Scientist: The target is a HicB family antitoxin from a type II toxin-antitoxin system of Agathobacter, and the binder is a nanobody.

Target sequence: MKQVYPVIFTQLNDKKDTVLINVPDMNILTEGFGLPDAIEMARDAIGANGITLQDLGREIPVPSDISDIDIKNGPFDNTGISHVSFVDIDFDEYRRKTDNKC

Starting nanobody: QVQLVESGGGLVQPGGSLRLSCAASGFTVSNYPTAWFRQAPGKEREGVSWLMAASGTTTYVDSVKDRFTISRHNANNTVYLQMNMLKPEDTAIYYCAAGRAVFLGDSPDRYIYWGQGTQVTVSS

Predicted structure:
């Protein structure tokens, strides 16, 4: 099952090039170092949350329309420079990788 | 092999302070986002504070904001929760947790590692 979620990325001006990450549809906060790493961290967090919900017999949240995302009321407003972008996930592939670790 | 152990709970009067400790073993706590949850009698477990691994950014539920402070001391691999101005409604079992990301709200099922909890009782 493949999906695309809108994600708020907030670039900090620090030594580590930290990018804060919020996935509003899933109430996820995470972080990465530089945008490429931040995209990978966002995908991992979305995947982990999604398979956990499936294991509990719950539905994975349907992605919001990107036009409905409100950066100003987000958890990282005023922390850095924020942008909204899309992150793709294949939940079936993510589950296969995670099950092998078990 | 991986373990989180809470300590520092106890009985305290309203307005008092407690410092909870969450000692980690089997992994480096600074590599994981961490959180404190609490569960009052007859209620579901709820998140109270969150700490991002790399940036050190902290977030709190409104009911504890400005009273509780989450922190981390990397040299002893321990996460702390400083609780000030305690109220009777803060009475609960407090749990520390670690995961791959911070999940806001009451999402305890998304955290990988949990402690067994420490009791905090605030009695008037």

What is the site like?

Colleague: It spans strands, helices and loops. The binder's CDR2 lies against target Leu29, Thr30, Glu31 and Phe76, while CDR3 pairs its backbone with target Asn27 and Leu29 and reaches helical Asn49. Numbering is sequential along each chain. Every structure and binding outcome here is computed rather than measured.

Scientist: Taking that nanobody as the baseline, is Phe103Tyr + Arg110His an improvement or a regression?

Colleague: Neither; predicted binding is on par. Binder Tyr103 keeps the packing on target Ile28 and Asn49 and adds Ala45. Binder His110 gives up a hydrogen bond to target Asn49, but also the positive charge near target Arg58. The pose shifts and the backbone pairing rearranges, so gains and losses may cancel. Only improvements are carried forward.

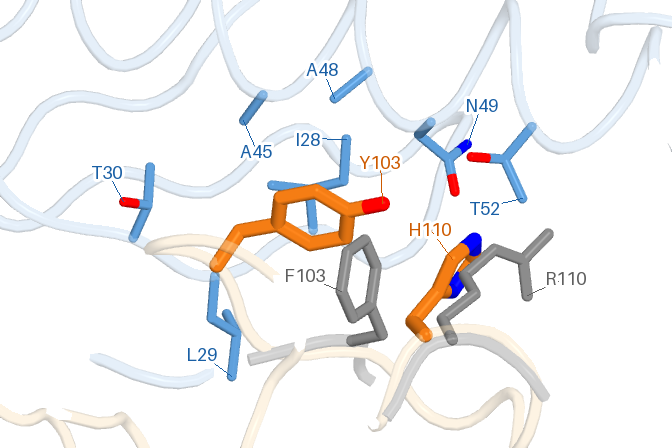
Phe103Tyr + Arg110His, with old side chains gray, new ones orange and target residues including Ile28, Ala45 and Asn49 blue. Each close-up shows one of several predicted models, with close polar atoms joined by dashes; the discussion ignores those that don't recur across predictions.

Scientist: Where does Ala53Ser + Val102Ile land relative to the baseline?

Colleague: Level with it in the predictions. Binder residue 53 only grazes target Glu31 either way, and Ile102 keeps valine's backbone hydrogen bond and packing with target Leu29.

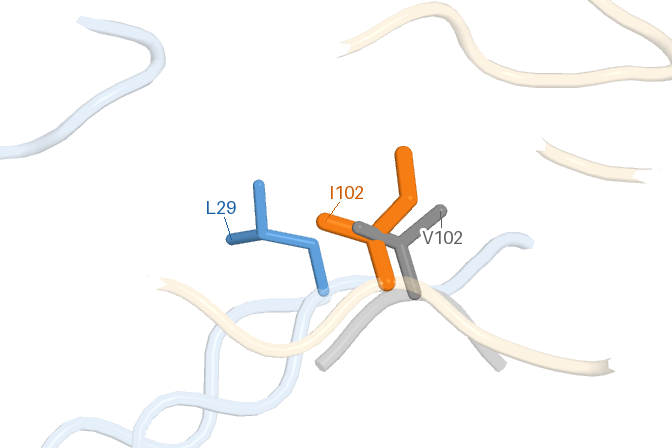
Val102Ile beside target Leu29.

Scientist: How does binding shift, if at all, with Met52Gln + Val102Glu?

Colleague: Sharply downward, as modelled. Both original side chains rest on target Leu29, with binder Met52 also covering target Thr30 and Glu31. The variant cannot be placed reliably. Polar groups may suit that leucine poorly, but neither mutation can be blamed alone.

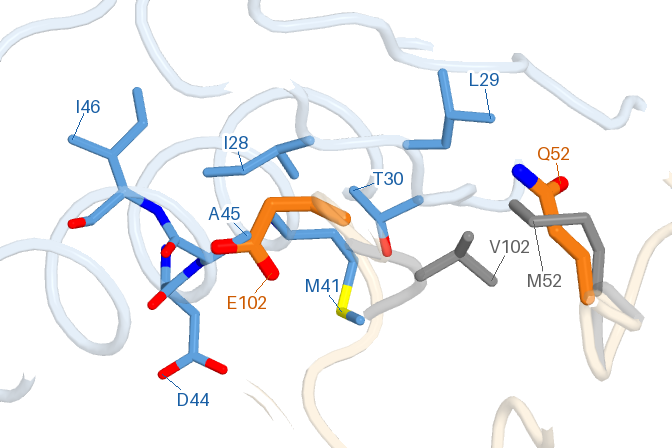
Met52Gln + Val102Glu laid onto the earlier pose, near target Ile28, Leu29 and Thr30.

Scientist: How would you characterise the effect of Ser55Arg + Val102Ile?

Colleague: Very favourable: predicted binding improves greatly, making this the baseline. Binder residue 55 trades hydrogen bonds with target Glu31 for packing on Leu12 and Asp14 and a salt bridge to Asp14. Binder Ile102 keeps the backbone bond to target Leu29. Binder Trp50 now meets that leucine and Met52 gains target Leu20 and Phe76, though CDR3 loses polar links to target Arg58 and Asn49. Arginine's reach and charge plausibly help, but the gain belongs to the pair.

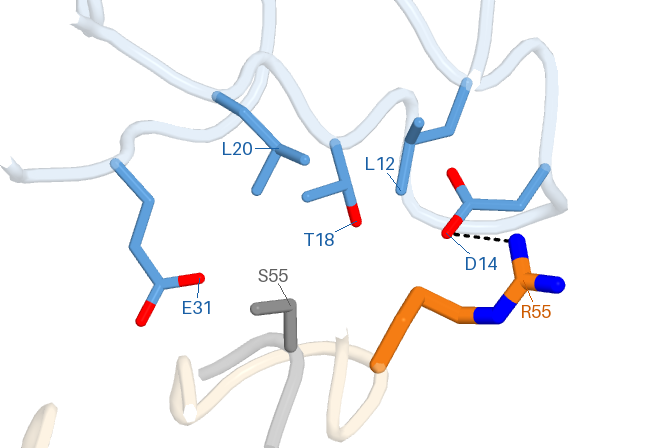
Ser55Arg with target Leu12, Asp14 and Glu31.

Scientist: Is Ala54Ser likely to make the binder stickier?

Colleague: No, it is predicted to be less sticky. Serine keeps the packing on target Thr18 and Phe33 and the backbone bond to Glu31, and adds another hydrogen bond to that glutamate. These contacts don't explain the drop.

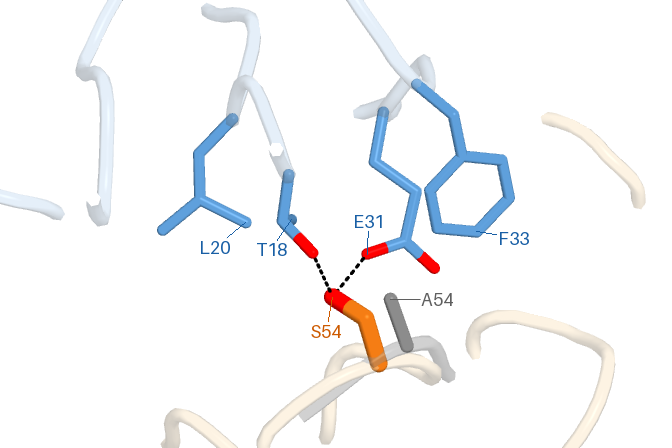
Ala54Ser among target Thr18, Glu31 and Phe33.

Scientist: What does Asp109Gly + Arg110Met do to affinity?

Colleague: It lowers predicted affinity a great deal. In the baseline, binder Arg110 hydrogen-bonds to target Thr52 and forms a salt bridge with Asp55, while binder Asp109 skims the same helix. Neither replacement holds a lasting contact, and the pose moves. Lost charge pairing or a floppier loop could be responsible.

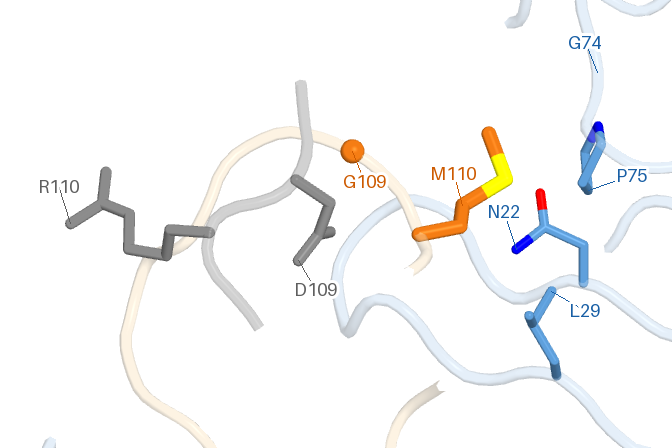
Asp109Gly + Arg110Met, with the old binder laid onto the new pose and target Asn22, Leu29 and Pro75 drawn.

Scientist: Is Tyr111Asn a step forward or back?

Colleague: Forward in predicted binding, and it joins the baseline. Tyrosine lies against target Ala48, which asparagine hardly reaches. Binder Thr57 gains target Thr79, while CDR3 loses contacts with target Asn49 and Leu53. Perhaps a smaller residue lets the binder settle better, but the contacts give no clear reason.

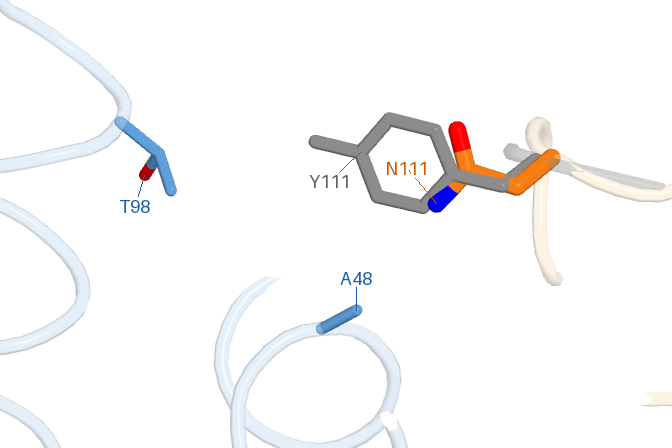
Tyr111Asn with target Ala48 and Thr98.

Scientist: Where does Arg110Lys land?

Colleague: On par, by prediction. In this baseline binder Arg110 only brushes target Thr52. Lysine keeps the charge and lightly touches target Thr52 and Asp55, so little seems to be at stake.

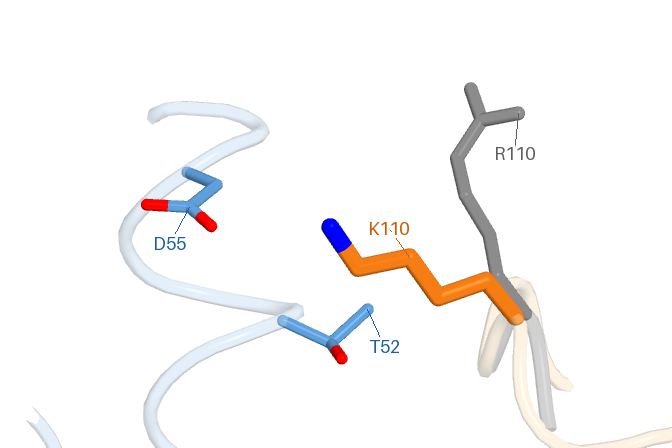
Arg110Lys near target Thr52 and Asp55.

Scientist: Does binding shift with Phe103Ser + Pro108Lys?

Colleague: It shifts far downward in the model. Binder Phe103 sits against target Ile28 and Asn49, whereas serine makes only glancing contact with the helix. Binder residue 108 leaves target Leu56 for target Lys101. Losing the aromatic ring, loosening the loop and bringing like charges together could each contribute.

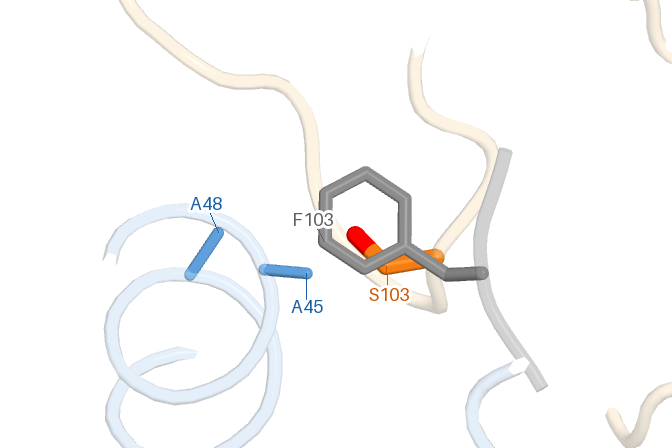
Phe103Ser near target Ala45 and Ala48, with the old binder laid onto the new pose.

Scientist: What is the effect of Ala54Ser on the present baseline?

Colleague: Neutral: computed binding is unaltered. Alanine's contacts again survive, but the added hydrogen bond now goes to target Thr18. In neither background does the extra bond bring a benefit.

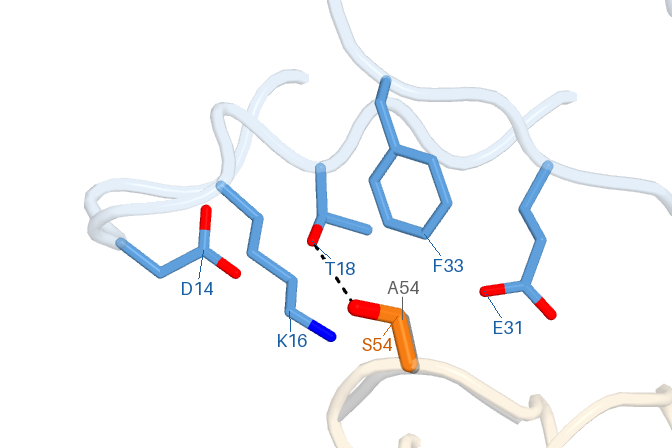
Ala54Ser with target Thr18, Glu31 and Phe33.

Scientist: Would Phe103Val make the binder stickier?

Colleague: No, it is expected to bind less well. Valine keeps target Ile28 and picks up Asn27, but no longer packs on Asn49. Since tyrosine is tolerated in the earlier pair, this position seems to need a ring large enough to span strand and helix.

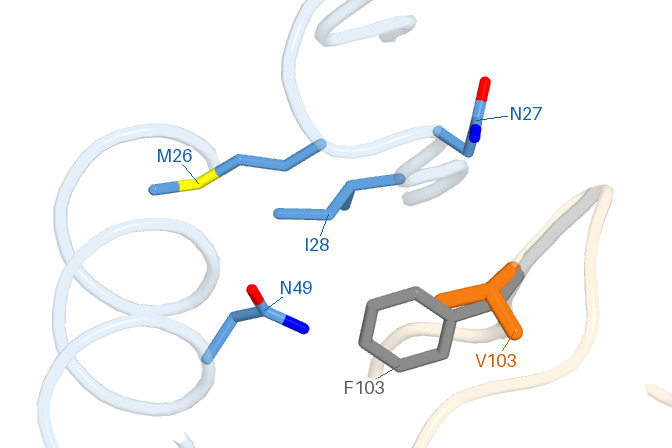
Phe103Val with target Asn27, Ile28 and Asn49.

Scientist: What does Ala53Val do to affinity?

Colleague: It lowers the modelled affinity. Valine keeps the backbone bond to target Glu31 and adds packing there, but its neighbours lose packing on target Phe33 and Thr79 and the salt bridge to Asp14. The branched, nonpolar side chain may unsettle CDR2 beside the glutamate.

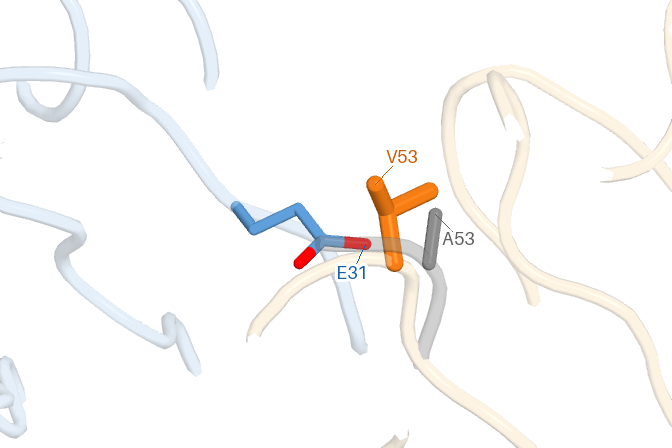
Ala53Val beside target Glu31.

Scientist: Is Arg55Gly + Thr57Val an improvement or a regression?

Colleague: Neither, according to the prediction. Glycine gives up the salt bridge to target Asp14 and the packing around it, while valine covers target Leu20, Phe76 and Thr79 as threonine does. Either valine compensates on that largely nonpolar patch, or binder Arg55 matters less than its contacts suggest.

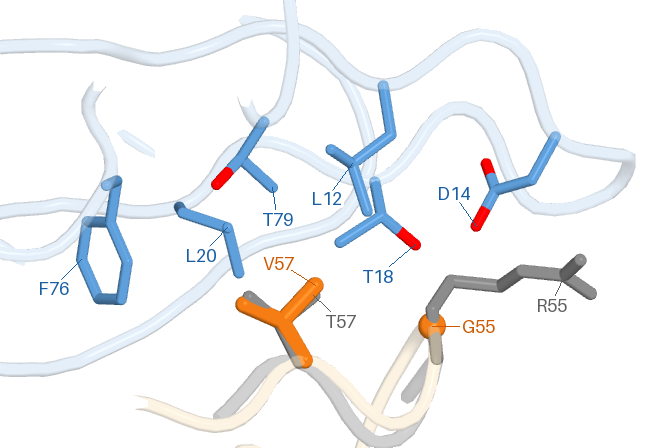
Arg55Gly + Thr57Val with target Asp14, Leu20, Phe76 and Thr79.

Scientist: Where does Met52Arg stand against the baseline?

Colleague: Far below it in predicted binding. Binder Met52 nestles among target Leu20, Leu29, Thr30, Glu31 and Phe76, and with arginine no dependable pose emerges. Burying a charge among the leucines and phenylalanine is probably too costly, even with a glutamate nearby.

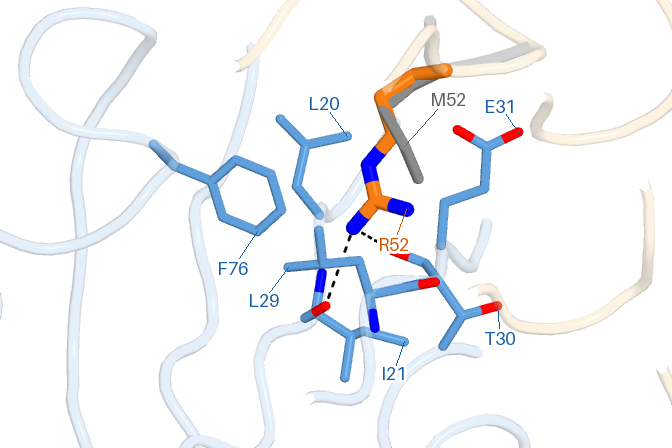
Met52Arg among target Leu20, Leu29, Glu31 and Phe76.

Scientist: Which way, if any, does Gly105Asp move binding?

Colleague: Upward, as computed, and it enters the baseline. Glycine scarcely meets target Asn27, whereas aspartate packs against it and forms a hydrogen bond. A short hydrogen-bond acceptor seems well matched to that amide.

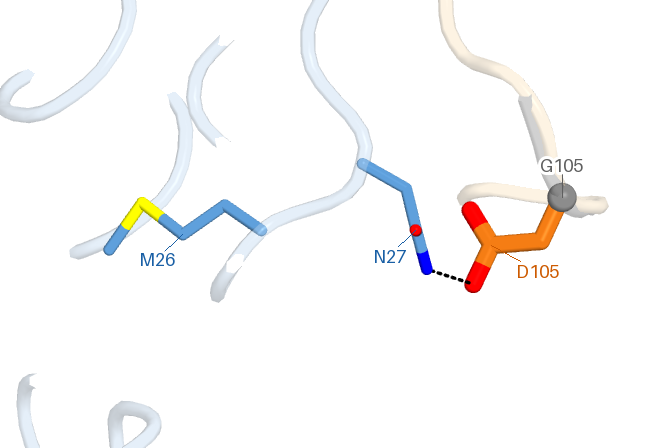
Gly105Asp beside target Met26 and Asn27.

Scientist: How would you characterise Met52Lys?

Colleague: Very unfavourable: predicted binding suffers badly. Methionine's fit among target Leu20, Leu29 and Phe76 gives way to an uncertain placement. Lysine is also long and flexible, so its charge is the likely problem, as with arginine.

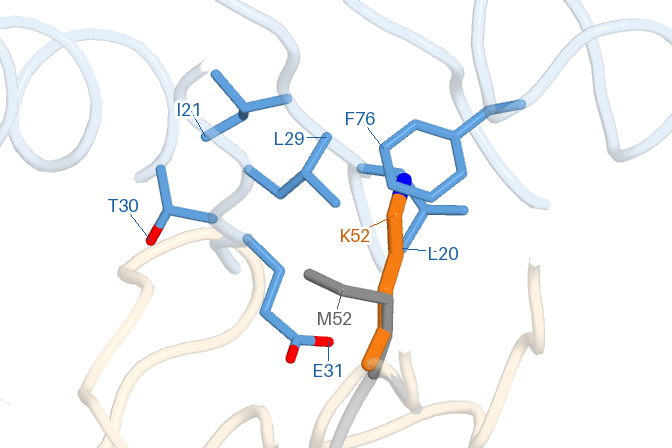
Met52Lys laid onto the earlier pose, among target Leu20, Leu29 and Phe76.

Scientist: Is Ala53Thr + Thr57Leu likely to be stickier?

Colleague: No, predicted binding is about unchanged. Binder Thr53 adds packing and a hydrogen bond to target Glu31, and binder Leu57 keeps target Phe76 and Thr79 but loses Leu20. As with Ala53Val, the packing on target Phe33 and the salt bridge to Asp14 disappear. Threonine's hydroxyl, or new CDR3 contacts with target Asn49 and Leu53, may offset that.

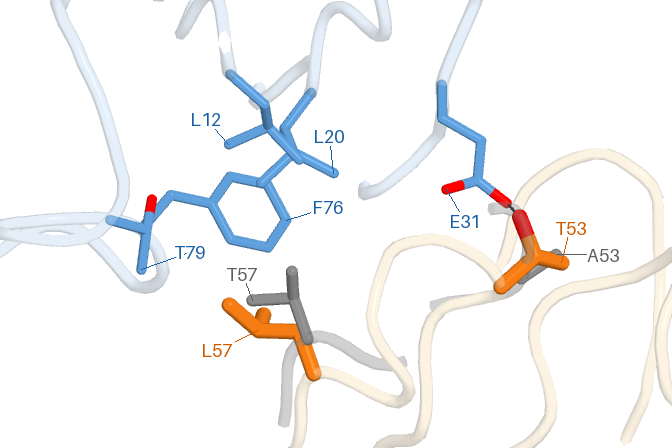
Ala53Thr + Thr57Leu with target Leu20, Glu31, Phe76 and Thr79.

Scientist: What does Asp105Tyr do to affinity?

Colleague: It reduces the expected affinity. Tyrosine still leans on target Asn27 but loses the hydrogen bond, suggesting that the polar interaction matters more here than contact alone.

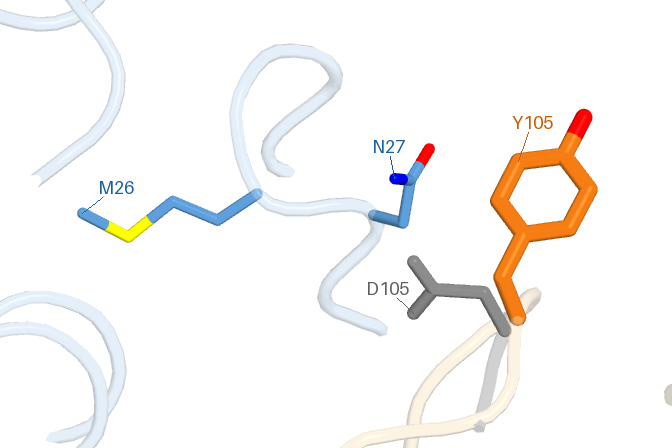
Asp105Tyr beside target Met26 and Asn27.

Scientist: Is Ser107Arg + Pro108Arg better or worse than the baseline?

Colleague: Neither; the two are modelled as comparable. Where serine just grazes target Asn49, binder Arg107 packs and hydrogen-bonds with both it and target Met26. Binder Arg108 keeps proline's contact with target Leu56 and adds a backbone bond to target Asn49. The cost of ordering long side chains may absorb those gains.

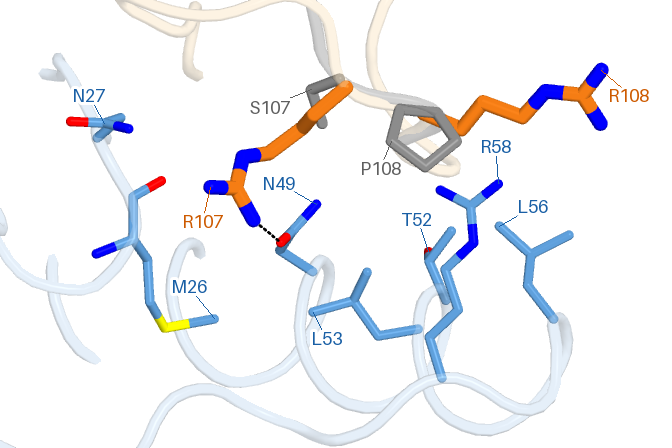
Ser107Arg + Pro108Arg with target Met26, Asn49 and Leu56.

Scientist: Which design is best overall?

Colleague: The one carrying Ser55Arg + Val102Ile + Gly105Asp + Tyr111Asn. It is predicted to bind far better than the start, with a confidently modelled interface.

Its sequence: QVQLVESGGGLVQPGGSLRLSCAASGFTVSNYPTAWFRQAPGKEREGVSWLMAARGTTTYVDSVKDRFTISRHNANNTVYLQMNMLKPEDTAIYYCAAGRAIFLDDSPDRNIYWGQGTQVTVSS

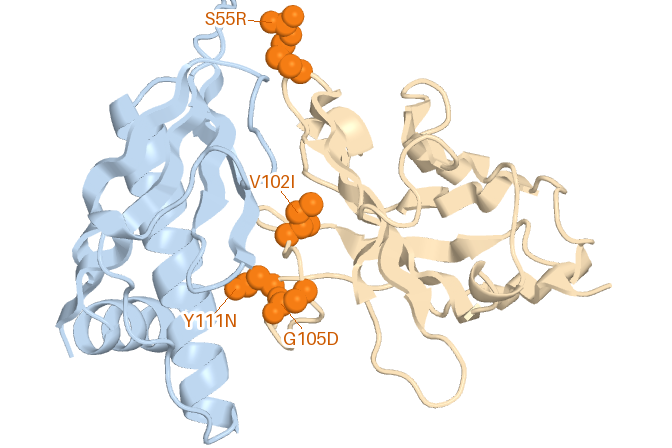
The final complex, with the target pale blue, the binder pale orange and side chains that differ from the start as orange spheres.

Scientist: So what does this target want from a binder?

Colleague: The predictions favour two nonpolar anchors: binder Met52 among target Leu20, Leu29 and Phe76, and an aromatic ring at binder position 103 between target Ile28 and Asn49. Alongside the ring, binder Ile102 and Leu104 pair their backbones with the target strand, and aspartate at 105 suits target Asn27 better than glycine or tyrosine.

At binder positions 53 and 54, nothing tried beats alanine, and at 111 asparagine is preferred to tyrosine. Binder Arg55 and Arg110 pair with target Asp14 and Asp55 respectively, though the first can be lost alongside Thr57Val and lysine can stand in for the second.

The predictions argue against a positive charge at binder position 52, valine at 53, a small side chain at 103, and the pair Asp109Gly + Arg110Met. They also caution against adding hydrogen bonds for their own sake, since several variants gain them with no rise in computed affinity.